The starting design is a nanobody that sits against ThiS, a sulfur carrier protein from Rhodobacterales, using all three CDR loops and a little framework.

Target sequence: MTIVIELPATLRPYASGESRVALDGQDSFGEALDALVTRHPRLRKRLLTSSGAIYDFVGVFLNDRRLARDDMPDLTLADGDVVSFVPAMAGG

Starting design, numbered sequentially rather than by an antibody scheme: QVQLVESGGGLVQAGGSLRLSCAASRRISSLGYMAWFRQAPGKEREFVAKIEFWISTTTYGDSVKGRFTISRDKGKNTVYLQMDSLKPEDTAVYYCAAIDADDDNDDDFALDYWGQGTQVTVSS

Folding the sequences together gives this model.
């Protein structure tokens, strides 16, 4: 199973310049997020608080639909899903 | 405010198993992670295990790795600690703790919410 993380221009410097990060073998949003920040550790402090939660100001989209925060911890992913992050909703 | 209620403590023989539960009064989406700590008489509080709700990772203290498992049920506000192959050295009061999703504190012992604790006693 393959999913893709799309990153906006403001986050690409923290992911070695990549706009898209392909991840294999993750069945859940939380696993995909873990794999993303493990591969690109500098993204962690841009997306997550020290407590490990996604910042309130970071919008998260699944296939162009915005996810509700309450749904994220239990969210499962499907093959071909595209997850996008939009940090600093007013600045981003 | 978040209330944390532990259960499942008790007396068990060495080599046995116990399962602790910690129920939170709020949705896990309002929390960053939950953790178990323990404290034996005359000793400092010791980190046991942590489960992160967003990045789906678990972390264990060296003394319990391979014997204890932290988990939760999808859609529930309850975290479990399965304790297998128990030793007399595991005897302690076990505390559940949690941190707000918005808390940016780096100190693992400065969690926002703590339970009252549950006694685990392992006889030889």
């Amino acid at each position: 199973m393959t999913i893709v993380i799309e990153l906006p221009a403001t986050l690409r410097p923290y992911a070695s310049g990549e706009s898209r990060v392909a991840l294999d073998g993750q069945d859940s949003f939380g696993e995909a997020l873990d794999a993303l920040v493990t591969r690109h550790p500098r993204l962690r402090k841009r997306l997550l608080t020290s407590s490990g939660a996604i910042y309130d100001f970071v919008g998260v989209f699944l296939n162009d639909r915005r996810l509700a925060r309450d749904d994220m911890p239990d969210l499962t992913l499907a093959d071909g899903d595209v997850v996008s992050f939009v940090p600093a909703m007013a600045g981003g | 405010q978040v209330q944390l209620v532990e259960s499942g403590g008790g007396l068990v023989q060495a080599g046995g198993s116990l399962r602790l539960s910690c129920a939170a009064s709020r949705r896990i989406s309002s929390l960053g992670y939950m953790a178990w700590f323990r404290q034996a008489p005359g000793k400092e509080r010791e980190f046991v295990a942590k489960i992160e709700f967003w990045i789906s990772t678990t972390t264990y203290g060296d003394s319990v790795k391979g014997r204890f498992t932290i988990s939760r049920d999808k859609g529930k506000n309850t975290v479990y600690l399965q304790m297998d192959s128990l030793k007399p050295e595991d005897t302690a009061v076990y505390y559940c703790a949690a941190i707000d999703a918005d808390d940016d504190n780096d100190d693992d012992f400065a969690l926002d919410y703590w339970g009252q604790g549950t006694q685990v006693t392992v006889s030889s």

In CDR1, Arg27, Ile28 and Ser29 meet the target's helical stretch around Asp70 and Pro73, while framework residues Arg72, Lys74 and Gly75 engage target Asp74. In CDR2, Trp54 and Ile55 cover a largely nonpolar patch that includes target Leu33, Leu48, Ile54 and Met72. CDR3 follows the target's Thr49–Ser51 loop, mostly through backbone hydrogen bonds. All structures here are models, so every effect on binding is a prediction, not a measurement. Each mutant is built on the running best and compared with it.

What does I99V + A101P do in CDR3?

Prediction: The mutant underperforms by a wide margin in silico and has no reliable pose. Ile99 originally packs against target Ser51, and the Ala101 backbone hydrogen-bonds to target Thr49 and Ser51. Proline lacks an amide hydrogen and restricts the backbone, so it may disrupt this arrangement, though the pair does not isolate it. The starting design stays.

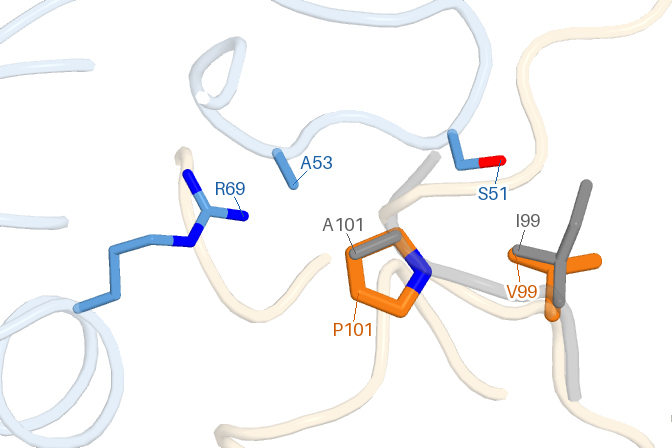
A101P and I99V near target Ser51, Ala53 and Arg69, with old side chains gray, new ones orange and target residues blue. Throughout, dashed lines are the polar contacts of just the one model drawn; the text follows the consensus of the predictions, so the two can differ.

How does D100R + N105Y fare in the same loop?

Prediction: The calculation finds little difference, and neither substitution is kept. Position 100 retains its backbone hydrogen bond to target Ser51, and position 105 its bond to target Ser50. Bonds made by the main chain can plausibly survive even a charge reversal or a much larger side chain.

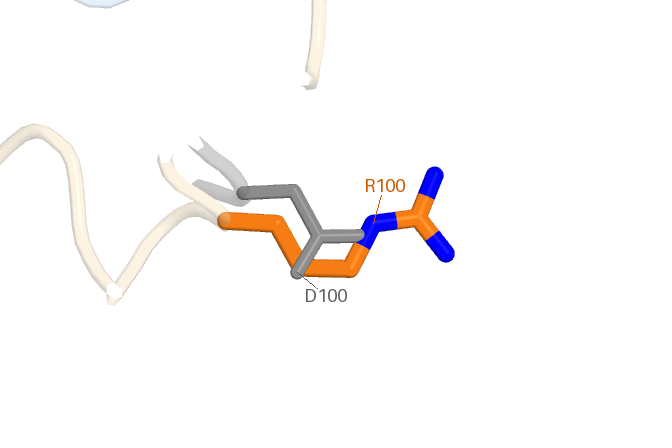
D100R, with no target residue close enough to be drawn.

What follows from D103S alone?

Prediction: It outperforms the starting design in silico and becomes the running best. The backbone hydrogen bond at this CDR3 position moves from target Ser51 to Ser50, while Asp104 and Asn105 each lose a bond to that same Ser50. The smaller, neutral residue may let the loop settle differently, but the contacts do not explain the gain.

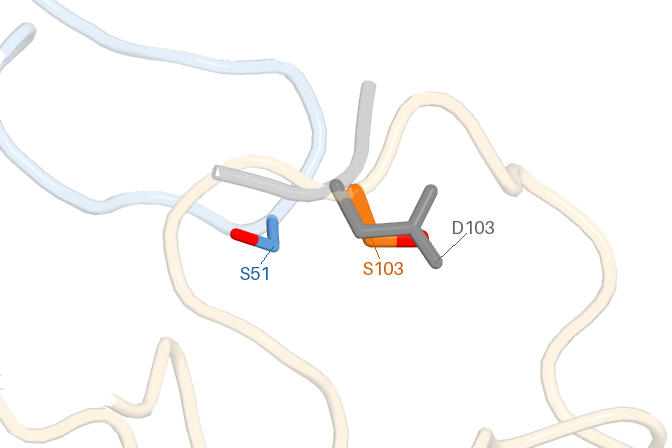
D103S beside target Ser51.

What happens with W54M in CDR2?

Prediction: The calculation strongly disfavors it, so Trp54 stays. Methionine still touches target Ile54, Met72 and Pro73, but trades Gly52, Ala53 and Arg69 for Phe29, Leu33 and Leu48. Some new contacts form elsewhere, yet binder Arg27 loses its salt bridge to target Asp70 and Ile28 leaves target Pro73. The broad, rigid indole probably seats the binder in a way that a flexible chain cannot.

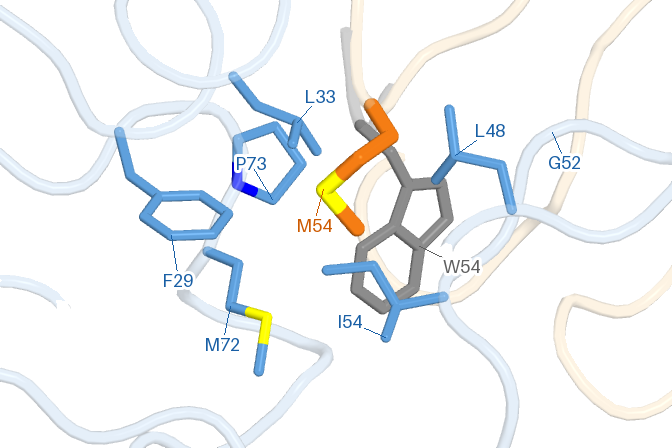
W54M among target Phe29, Leu33, Leu48, Gly52, Ile54, Met72 and Pro73.

How does S56N + S103Q compare?

Prediction: This mutant underperforms badly in silico and is dropped. In CDR2, Asn56 keeps serine's packing against target Gly30 and adds a hydrogen bond to target Ser28. Gln103 keeps the backbone bond to target Ser50, and Asn105 regains its own. These contacts do not account for the decline, and they show that extra hydrogen bonds need not improve a design.

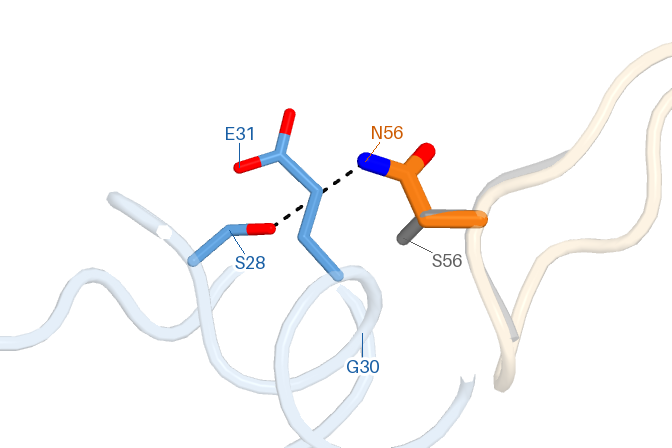
S56N near target Ser28, Gly30 and Glu31.

What is the effect of F53L + S103N?

Prediction: The pair is heavily disfavored by the calculation, yields no dependable pose and is set aside. Beforehand, Phe53 only grazes target Pro73, and Ser103 bonds through its backbone to target Ser50. The phenyl ring might support CDR2 next to Trp54, but the substitutions cannot be judged separately here.

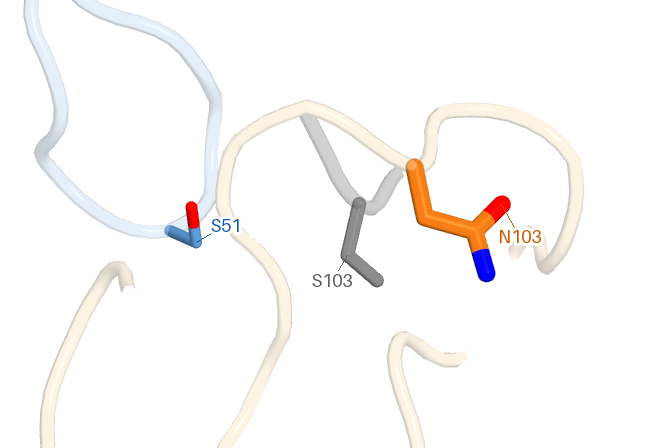
S103N near target Ser51, with the mutant laid onto the earlier design's pose.

Where does R27H + N105K land?

Prediction: It is level with the running best in silico and is not adopted. His27 still packs against target Asp70 but lacks arginine's salt bridge, while Lys105, like asparagine, only brushes target Ser50. The salt bridge appears dispensable, perhaps because exposed charges are already well served by water.

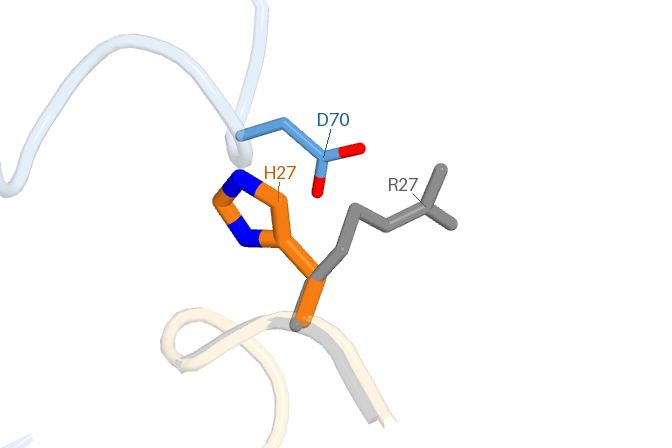
R27H beside target Asp70.

What does I55N do in CDR2?

Prediction: It underperforms severely in silico, with no trustworthy pose, so Ile55 remains. Isoleucine packs against Leu33 and Asp34 on a target helix. Asparagine is similar in size but polar, and covering a leucine with an amide probably sheds water without supplying replacement hydrogen bonds.

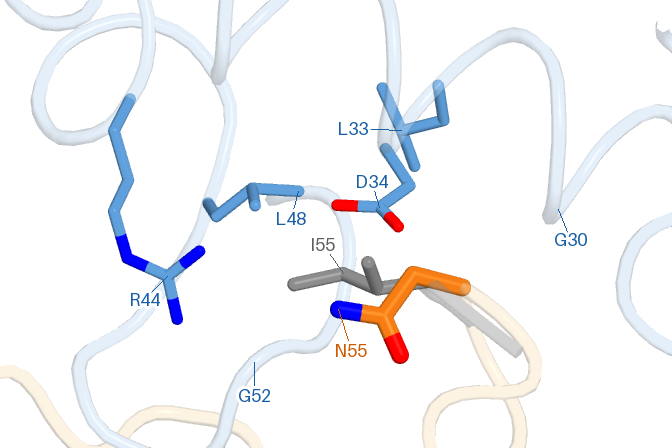
I55N near target Leu33, Asp34 and Leu48, with the mutant laid onto the earlier design's pose.

How does the design respond to I28L + T57I?

Prediction: The calculation disfavors the mutant sharply and cannot place it with confidence, so the running best stands. Ile28 had rested on target Pro73, while Thr57 made only marginal contact with target Asp34. Altered branching at 28 could spoil the fit, or a nonpolar group at 57 could suit the nearby carboxylate poorly.

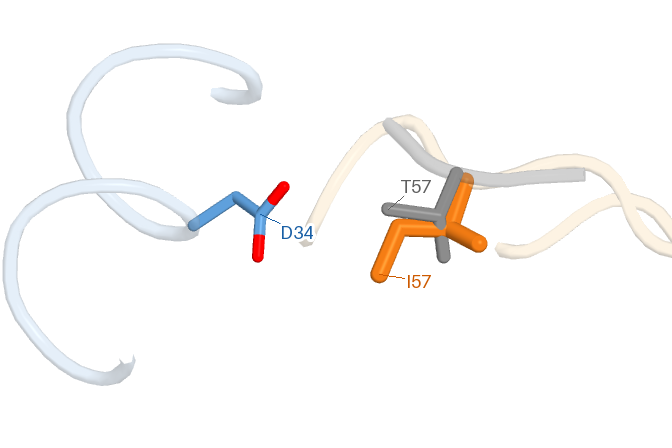
T57I beside target Asp34.

What comes of S29L + N105R?

Prediction: This pair falls far short in silico, has no credible pose and is discarded. Ser29 had packed against target Asp70 and hydrogen-bonded to it, whereas Asn105 hardly reached target Ser50. Since mutants with tyrosine or lysine at 105 hold their ground, the likelier cause is Leu29, which is bulkier and has no hydroxyl.

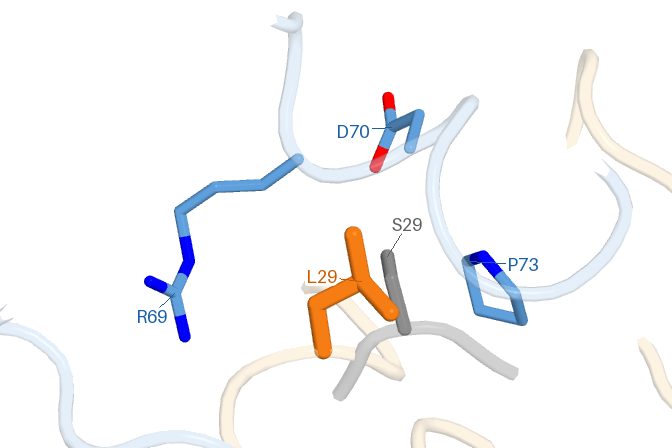
S29L near target Arg69, Asp70 and Pro73.

What about E52G + I99V?

Prediction: The mutant is favored by the calculation, and both substitutions enter the running best. Binder Glu52 had only skimmed target Arg44 and Gly52, and its replacement makes no lasting contact. Val99 packs against target Ser51 as isoleucine did. Nearby, Ile55 gains packing on target Gly52, while Ser56 gains a main-chain hydrogen bond with target Gly30 and packing on Glu31.

Glycine may let CDR2 settle closer, although the credit belongs to the pair. Valine's presence here also points to proline as the trouble in the first mutant.

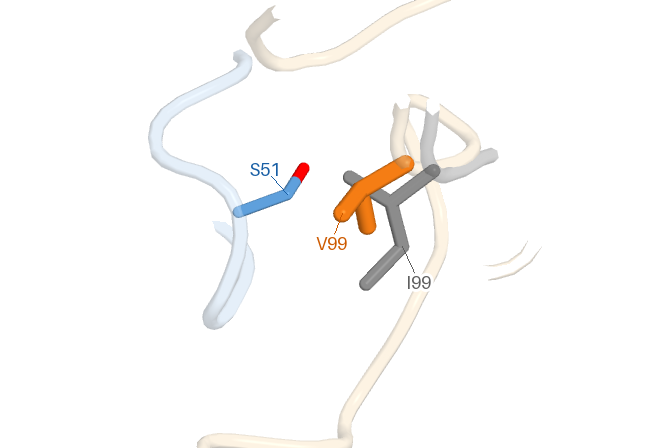
I99V beside target Ser51.

How does S29T + V99I perform?

Prediction: It underperforms in silico and is not kept. Thr29 preserves the hydrogen bond to target Asp70 and the packing on Asp70 and Pro73, and Ile99 still touches target Ser51. The unchanged contacts offer no explanation, though added bulk at either position might be unwelcome.

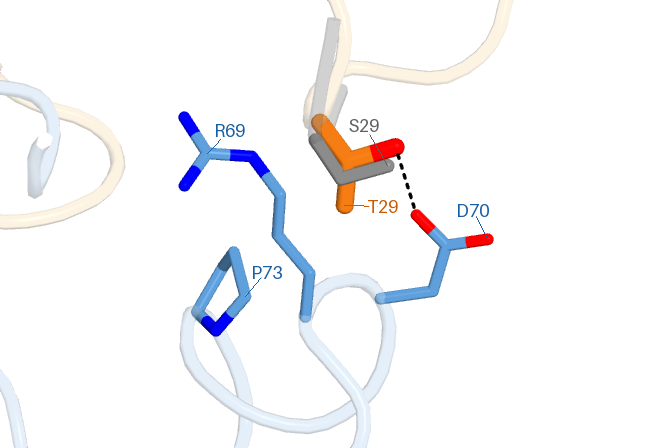
S29T near target Arg69, Asp70 and Pro73.

What results from S29E + D104E?

Prediction: The calculation disfavors this mutant, leaving the running best unchanged. Glu29 replaces serine's hydrogen bond with a negative charge close to target Asp70, and Arg27 loses its packing and salt bridge there. Glu104 adds packing on target Thr49 and further hydrogen bonds to Ser50. Repulsion near Asp70 plausibly outweighs those additions.

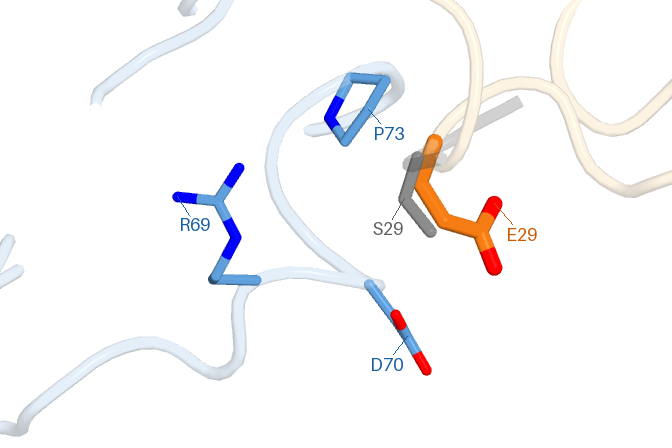
S29E near target Arg69, Asp70 and Pro73.

What does I55N + S56H do to CDR2?

Prediction: It is strongly disfavored by the calculation and is dropped. Asn55 keeps contact with target Asp34 but loses Leu33, Leu48 and Gly52. His56 leaves target Gly30 and Glu31 and bonds to the backbone of target Pro73. CDR3 shifts too, losing Val99's packing and a Ser103 backbone bond, while Asp102 pairs with target Arg69 but nears target Asp56. Given the result for I55N alone, lost nonpolar packing is a likely contributor.

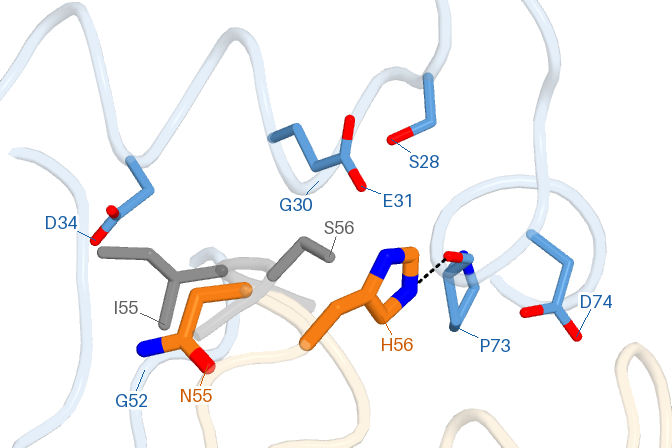
I55N and S56H near target Gly30, Glu31, Asp34, Gly52 and Pro73.

How does R27L + S103N measure up?

Prediction: The outcome is essentially a tie in silico, and neither substitution is carried forward. Leu27 gives up the salt bridge and scarcely reaches target Asp70. Asn103 keeps a backbone bond to target Ser50 but shifts its main-chain pairing to Ser51, and Asp104 gains contacts with target Thr49, Ser50 and Tyr55. Asparagine thus seems tolerable at 103, which casts suspicion on F53L in the earlier pair.

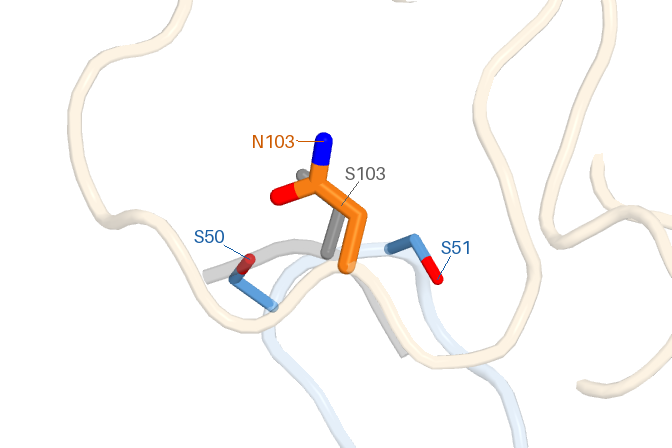
S103N beside target Ser50 and Ser51.

What changes with R27W + D100R?

Prediction: The mutant outperforms the running best in silico and replaces it. Trp27 exchanges the salt bridge for a hydrogen bond to the backbone of target Asp70 and packs against both Asp70 and Asp74. Arg100 keeps the backbone bond to target Ser51, while Trp54 loses contact with target Pro73. The indole's broad face and NH group plausibly help, since D100R appeared earlier in a neutral pair, but neither substitution is tested alone.

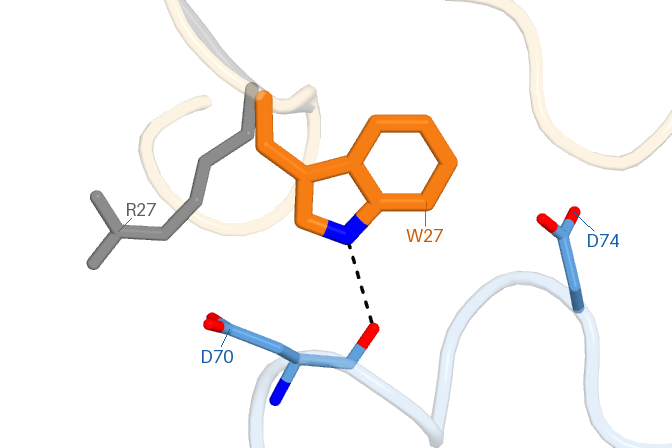
R27W beside target Asp70 and Asp74.

What is the outcome of S103D + D106G?

Prediction: The calculation sees no real change, so the pair is not adopted. Asp103 retains serine's bonds to target Ser50 and adds main-chain pairing with Ser51. Gly106 forms a backbone bond to target Ser50, which aspartate hardly touched, and Asp104 gains contacts with target Ser50 and Tyr55. The earlier advantage of serine at 103 may therefore depend on the rest of the loop.

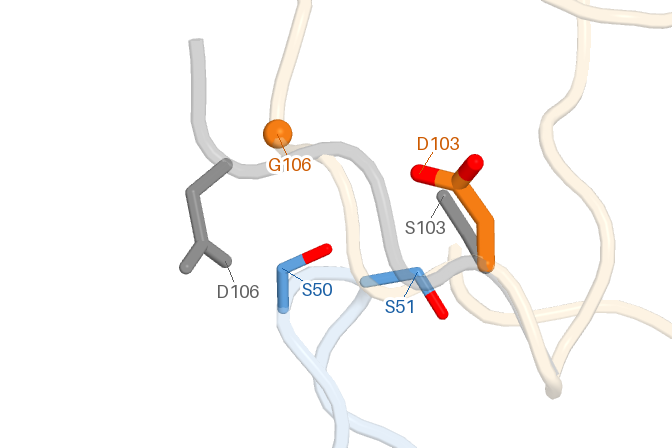
S103D and D106G near target Ser50 and Ser51.

The best design overall carries R27W + E52G + I99V + D100R + D103S. It far outperforms the starting design in silico, and its interface is modeled with confidence.

Final design: QVQLVESGGGLVQAGGSLRLSCAASRWISSLGYMAWFRQAPGKEREFVAKIGFWISTTTYGDSVKGRFTISRDKGKNTVYLQMDSLKPEDTAVYYCAAVRADSDNDDDFALDYWGQGTQVTVSS

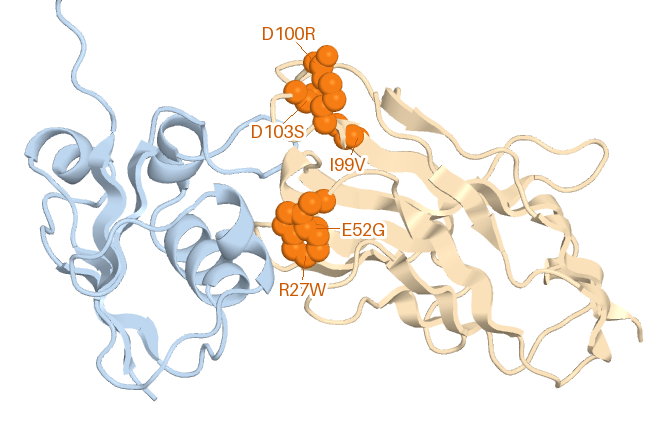
The whole final complex, with the target pale blue, the binder pale orange and side chains that differ from the start as orange spheres.

For this target, the predictions favor a nonpolar CDR2 anchor: a broad aromatic at binder position 54 against target Ile54, Arg69 and Met72, and an aliphatic side chain at 55 against target Leu33 and Leu48. Serine at 56 fits closely against the target helix at Gly30, and glycine at 52 is favored together with valine at 99.

Around target Asp70, Pro73 and Asp74, the favored design has tryptophan at 27, isoleucine at 28 and a small hydrogen-bonding serine at 29. Framework Arg72, Lys74 and Gly75 also contact target Asp74, although they are never varied. Along target Thr49–Ser51, CDR3 works chiefly through its backbone, with serine at 103 and apparent latitude at 100 and 105.

The clearest substitutions to avoid are methionine at 54 and polar asparagine at 55. With less certainty, because they come from paired substitutions, the predictions also argue against bulk or negative charge at 29, larger residues at 56, leucine at 53 and proline at 101.